User: The target is a methylated-DNA--[protein]-cysteine S-methyltransferase from a Clostridia bacterium, possibly just one domain of it: MYYSIWHTEFGWMGALGDEQGLAYIVLPKSAEAEVFEILKRHATTDRLEEKPSLFADLIREINCYFQGAAFDFTRFKLQWQLVTPYRQKVLRKAMEIPYGETRTYKWLAEAVGNPKGSRSVGQAMANNPWPIVVPCHRVIGTGGKLTGFGGGLALKERLLALEAGQSK

The starting design is a nanobody: QVQLQESGGGLVQPGGSLRLSCAASGSIDGIIAMGWYRQVPGKERELVATIFSDDSAIFADSARGRFTISRGNAKNTVYLQMNNLKPEDTAVYYCWSLKVGYPLEPTWGQGTQVTVSS

Predicted starting complex, target first:
């Protein structure tokens, strides 16, 4: 299994994957070593090999995104078998939320045919293996509450502000 | 709805300083970010600085080291302190705020002119 760790304006990030697609993305952390420990915990093998070339397009587009470019990250291949069928359904629906827009957990629950399942949808968002690429930060609570984000609420605020500042 | 009022712009010599202020009023609960963009005529608006609800801040490269951003206490007022001003800092400076809601509510002020010239 391959990985890369890189520096961004928002901190150190990492990605895990192989030729079958992305397995995990680490949201910005203050230390490179913290990113590596997280990648190790999500690896499905004992052998991790650093291979930045495998992640070159992802790294470039994420860095551009942090500078305000509107990307849809739908071209990246994801290892969907790593999440349950229910979570796949929820995460794929979240990918439909456009840049600079938000939806509620209630909306997402209704859209996947589980209208009373806002809590279970929230768990899918909190455990999203591919943040930014699958835009769980665009899903908010009723009344505008920011909950259910694996990178913490401060980072969710920054991502929403980034996208809103570039929306027309 | 949120209203933003900028003040503190003006004419200043190179190397001088200005302090901009932005006061938010109206339905201000739920604002998670405030900040400053600037626009030179004929160009797109560009970020200068943003302050978030935890008082952390982001700066454009052109502003880093020369500008600081701070928040007033309970008044939802944000200050941009601009030091060592250069002619290329000449622009209209817009206050900007983001209120978290469904949908998100970005708001722009009317702008204040900053002119740096000899």
């Amino acid at each position: 299994m391959y990985y890369s760790i890189w520096h961004t304006e928002f901190g150190w990030m990492g990605a895990l994957g192989d030729e079958q697609g992305l397995a995990y993305i680490v949201l910005p952390k203050s230390a490179e070593a913290e990113v590596f420990e997280i990648l190790k915990r999500h690896a499905t093998t004992d052998r991790l090999e650093e291979k930045p070339s495998l992640f070159a397009d992802l790294i470039r587009e994420i860095n551009c995104y942090f500078q305000g470019a509107a990307f849809d990250f739908t071209r990246f291949k994801l290892q969907w078998q790593l999440v349950t069928p229910y979570r796949q359904k929820v995460l794929r629906k979240a990918m439909e939320i456009p840049y600079g827009e938000t939806r509620t957990y209630k909306w997402l629950a209704e859209a996947v045919g589980n209208p009373k399942g806002s809590r279970s949808v929230g768990q899918a968002m909190a455990n999203n293996p591919w943040p930014i690429v699958v835009p769980c930060h665009r899903v908010i609570g009723t009344g505008g509450k920011l909950t259910g984000f694996g990178g913490g609420l401060a980072l969710k605020e920054r991502l929403l502000a980034l996208e809103a500042g570039q929306s027309k | 709805q949120v209203q933003l009022q900028e003040s503190g712009g003006g004419l200043v010599q190179p190397g001088g300083s200005l302090r901009l202020s932005c006061a938010a009023s109206g339905s201000i609960d739920g604002i998670i970010a405030m900040g400053w963009y600037r626009q030179v005529p004929g160009k797109e608006r560009e970020l200068v600085a943003t302050i978030f609800s935890d008082d952390s801040a982001i700066f454009a490269d052109s502003a880093r080291g020369r500008f600081t951003i701070s928040r007033g206490n309970a008044k939802n007022t944000v200050y941009l302190q601009m030091n060592n001003l250069k002619p290329e800092d000449t622009a209209v400076y817009y206050c900007w705020s983001l209120k978290v809601g469904y949908p998100l509510e970005p708001t722009w002020g009317q702008g204040t002119q900053v002119t740096v010239s000899s």

How does it sit?

Model: All structures and outcomes here are computed, not measured. Numbering runs sequentially along each chain, not by an antibody scheme.

The nanobody lies against the target helix bearing E157, R158 and A161. From CDR1, I32 rests on E157. In CDR2, F52 covers R158 and A161, S53 hydrogen-bonds to E157, and D54 and S56 make polar contacts with R158. In CDR3, W96 and L98 lie over the target's A161 and A164, while V100, Y102 and L104 reach neighbouring loops.

User: What does S53L do?

Model: It ranks worse than the start. The binder's serine hydrogen-bonds to the target's E157, which a leucine side chain cannot do, and the variant has no reliably predicted placement.

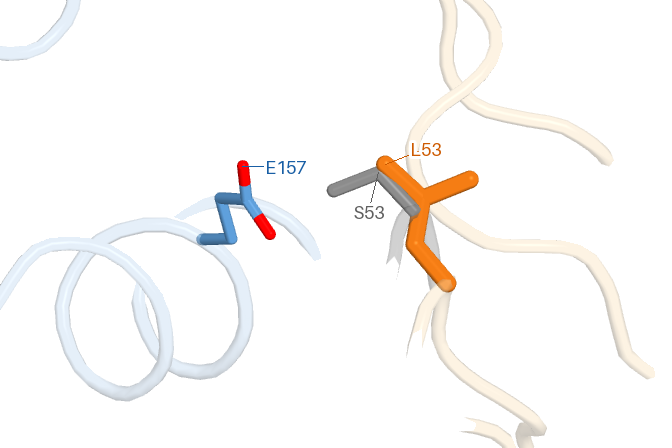
S53L near the target's E157, with the old side chain gray, the new one orange and target residues blue. Throughout, dashed lines are the polar contacts of just the one model drawn; only those that persist from model to model count as bonds in the text.

User: What about I32V, A33V and P106T together?

Model: This variant ranks better and becomes the best design so far. V32 keeps the contact with the target's E157 and adds L146. Position 33 goes from grazing A161 to resting against E157, while T106 only brushes A164 and Q166.

The binder also shifts: its Y37 gains hydrogen bonds to the target's Q166 and S167, F52 trades A161 for A154, and S56 lets go of R158. No single change can be given the credit.

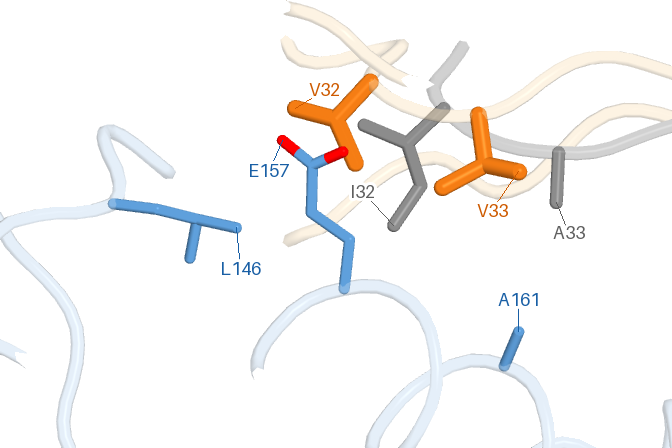
I32V and A33V with the target's L146, E157 and A161.

User: And W96S on that design?

Model: It is predicted to be harmless, ranking about the same, and is not kept. Tryptophan lies against the target's A161 and Q166, whereas serine hardly reaches Q166. The binder's Y37 and W108 lose contacts too, but its S97 backbone gains a hydrogen bond to Q166, which may compensate.

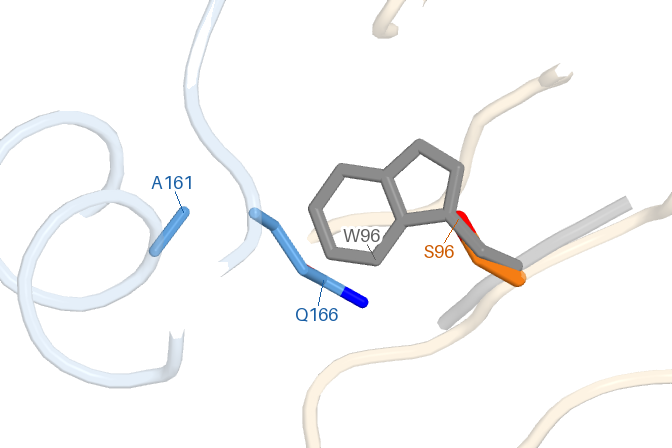
W96S with the target's A161 and Q166.

User: How does L98M fare?

Model: Worse than the best design so far. Methionine keeps leucine's contacts with the target's L160 and A161 and adds A164. However, the binder's L104 loses A164, F52 loses A154, and Y37 loses its bond to S167. The longer side chain may gain its contact at its neighbours' expense.

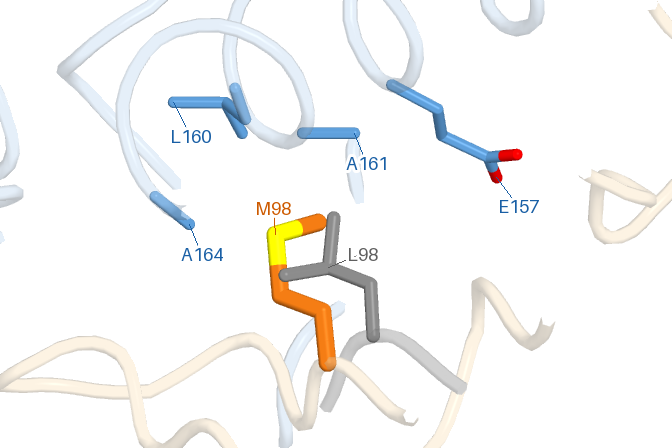
L98M with the target's E157, L160, A161 and A164.

User: What happens with S53G?

Model: The variant ranks far worse. Serine bonds to the target's E157 through both backbone and side chain. Glycine removes the hydroxyl and makes the loop more flexible, either of which could explain why no dependable binding arrangement emerges.

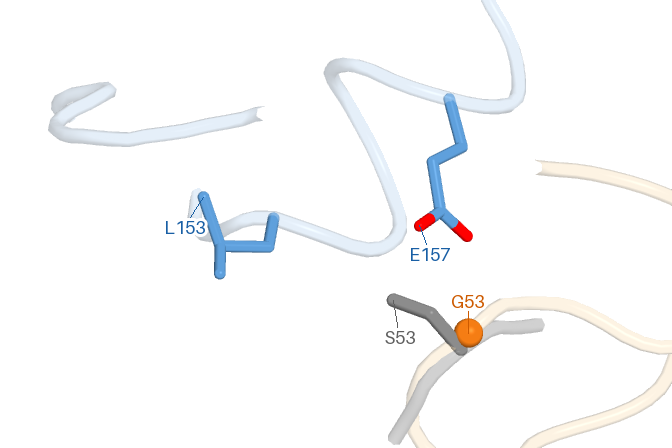
S53G with the target's L153 and E157.

User: And S53T?

Model: It is predicted to be very harmful. Threonine retains serine's hydrogen bonds to the target's E157 and adds some packing there, while the binder's Y37 loses its bond to S167. These contacts hardly explain so large a drop, but a hydroxyl alone seems insufficient at this position.

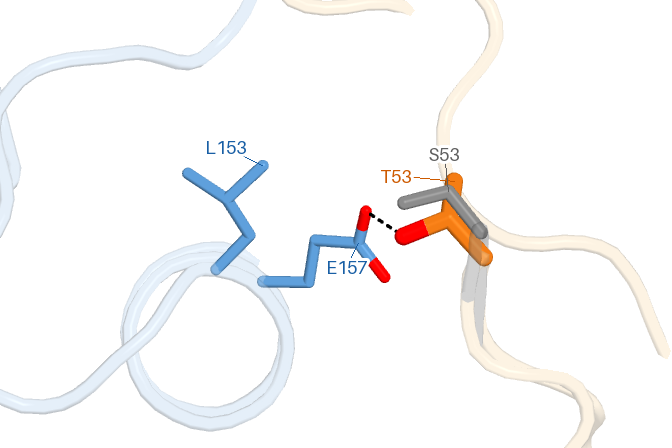
S53T with the target's L153 and E157.

User: What does F52D do?

Model: It ranks far worse. The phenylalanine ring spans the target's A154, E157 and R158, and with aspartate the complex cannot be placed with confidence. Losing that broad surface while putting a negative charge near E157 probably outweighs any attraction to R158.

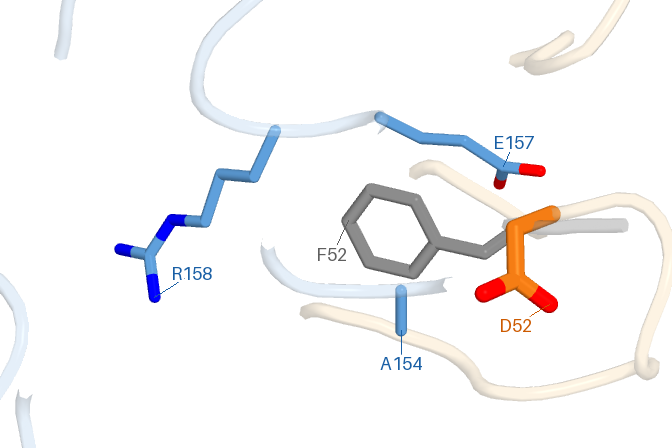
F52D laid onto the earlier design's pose, with the target's A154, E157 and R158.

User: How about T106V?

Model: This change is predicted to be helpful and is carried forward. Threonine only skims the target's A164 and Q166, whereas valine settles against Q166. The two are similar in shape, so a methyl in place of the hydroxyl seems to suit a spot that offers packing more readily than a hydrogen bond.

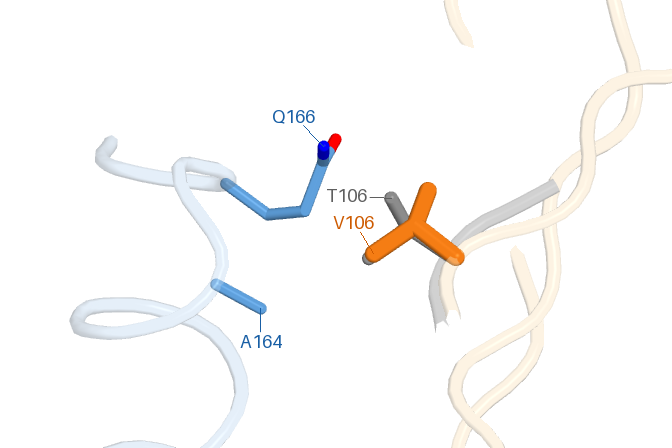
T106V with the target's A164 and Q166.

User: And D54N?

Model: The ranking is essentially unchanged, so D54 stays. Both residues merely graze the target's A154. The starting salt bridge to R158 is already absent in this design, which probably explains why removing the charge is harmless.

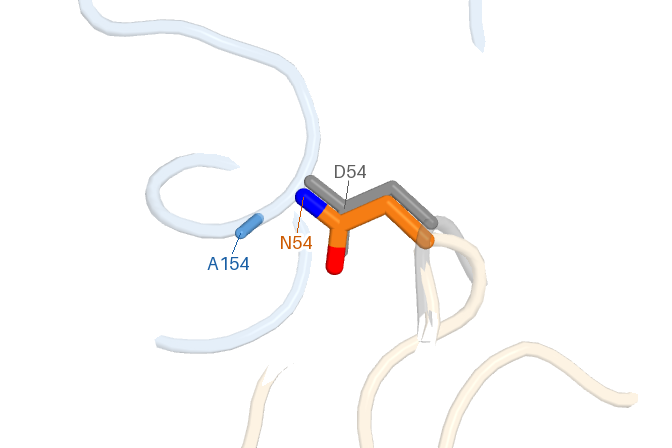
D54N with the target's A154.

User: What about W96L?

Model: It ranks far worse than the best design so far. Tryptophan rests on the target's Q166, and with leucine there is no trustworthy docked structure. Lost bulk alone is an unconvincing reason, since the smaller serine is tolerated, although in a design that still has T106.

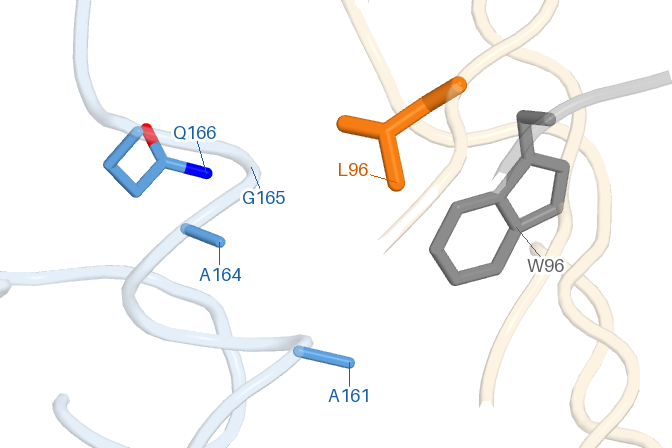
W96L with the target's A161, A164, G165 and Q166.

User: How do V32R, V33A and S53K do together?

Model: The combination is predicted to be harmful. R32 forms a salt bridge with the target's E157 but gives up valine's contact with L146. A33 leaves E157 and just brushes A161. K53 finds no lasting partner, so serine's hydrogen bonds to E157 are gone.

The binder shifts as well, with F52 moving from A154 to A161 and W96 leaving Q166. The salt bridge apparently does not cover the losses, though the changes cannot be judged separately.

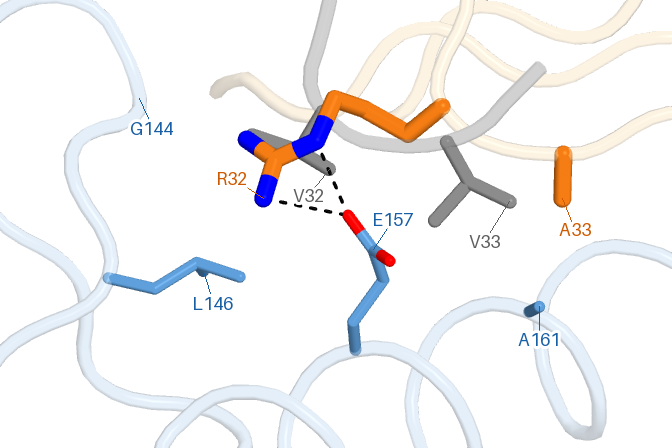
V32R and V33A with the target's G144, L146, E157 and A161.

User: What does Y102R do?

Model: It ranks better, giving a new best design so far. Like tyrosine, arginine lies against the target's R103, although this brings like charges close together.

The surrounding CDR3 contacts reorganise. The binder's G101 and L104 gain backbone-to-backbone hydrogen bonds with the target's T102 and G100, respectively, and V100 moves from G144 and L146 to T102. The benefit probably comes from this backbone pairing, since the charge itself looks unfavorable.

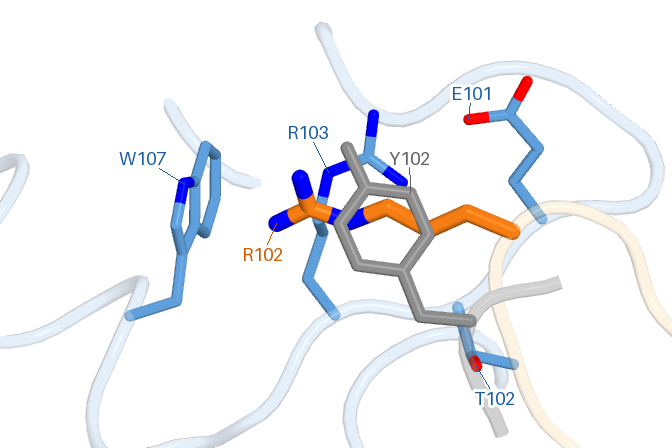
Y102R with the target's E101, T102, R103 and W107.

User: And W96H?

Model: The prediction is that it is very harmful. Histidine replaces tryptophan's packing against the target's Q166 with a hydrogen bond to it. With serine tolerated in an earlier design and leucine not, neither size nor polarity gives a simple rule, and the contacts leave the pattern unexplained.

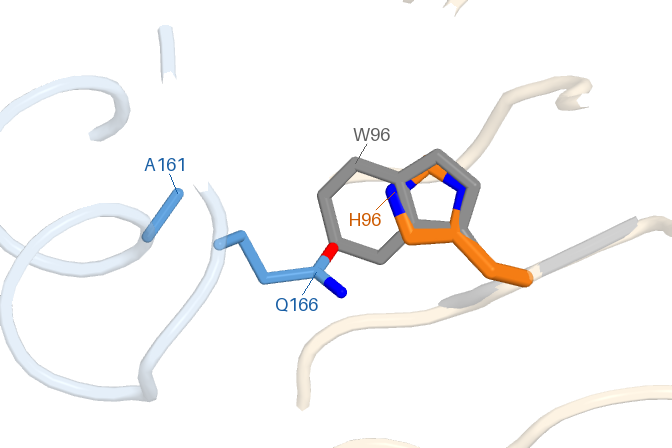
W96H with the target's A161 and Q166.

User: How does V100I fare?

Model: It ranks worse. Valine sits against the target's T102 and I140, while isoleucine contacts G144 instead. The binder's W96 gains A161, but G101 loses its backbone pairing with the target's T102. The extra carbon may push the loop out of register.

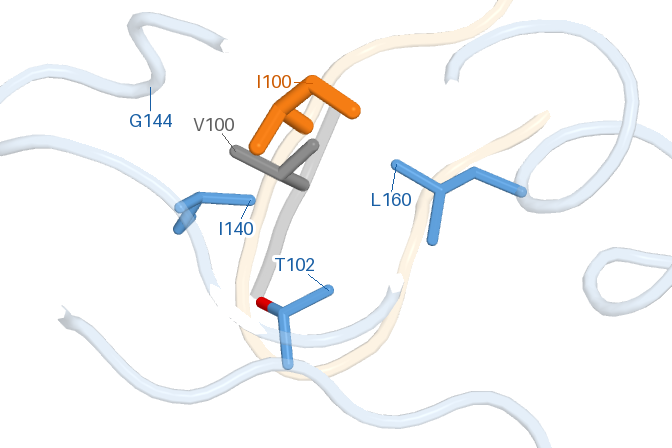
V100I with the target's T102, I140, G144 and L160.

User: What about I58S, G101S and P103L together?

Model: That variant ranks far worse. Position 58 loses its faint contact with the target's K168. S101 still hydrogen-bonds to the target's T102, but the backbone-to-backbone pairing passes to the binder's R102. L103 rests on the target's E101, which proline only grazes.

Meanwhile, the binder's V100 trades T102 for L160, and L104 loses its backbone bond to the target's G100. Replacing glycine and proline may disturb the loop's shape, but no change is isolated here.

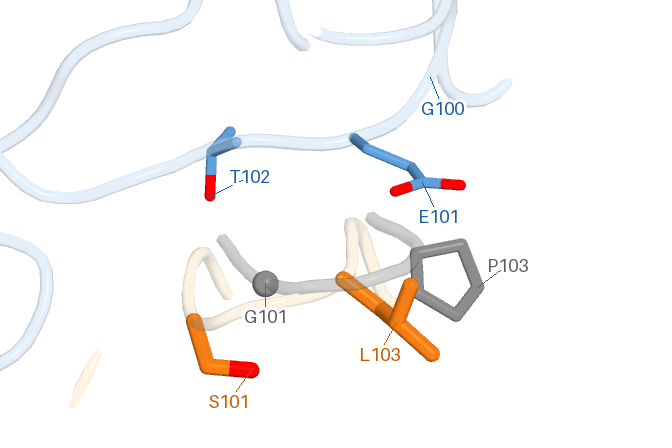
G101S and P103L with the target's G100, E101 and T102.

User: Which design is best overall?

Model: The one reached with Y102R: QVQLQESGGGLVQPGGSLRLSCAASGSIDGIVVMGWYRQVPGKERELVATIFSDDSAIFADSARGRFTISRGNAKNTVYLQMNNLKPEDTAVYYCWSLKVGRPLEVTWGQGTQVTVSS

It differs from the start by I32V, A33V, Y102R and P106V, ranks far better, and has a confidently predicted interface.

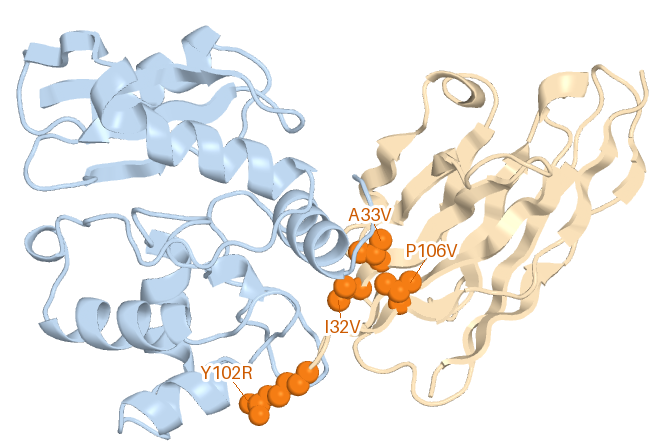
The whole final complex, with the target pale blue, the binder pale orange and side chains that differ from the start as orange spheres.

User: What does this target want from a binder?

Model: The predictions favor surrounding the target's E157 with serine at binder position 53 for hydrogen bonds, phenylalanine at 52 to span the helix, and valines at 32 and 33, though those valines are only tested alongside other changes. Further along, they favor leucine at 98 against the target's L160 and A161, and valine at 106 against Q166. Tryptophan at 96 also meets Q166, with serine the only tolerated alternative among those tried.

In CDR3, they favor backbone pairing of the binder's G101 and L104 with the target's T102 and G100, accompanied by a compact valine at 100 and arginine at 102. The charge at 54 appears dispensable.

They argue against replacing S53, even with threonine, and against aspartate at 52, leucine or histidine at 96, and the longer methionine at 98 or isoleucine at 100. A new contact is not necessarily a gain, especially when established ones are lost with it.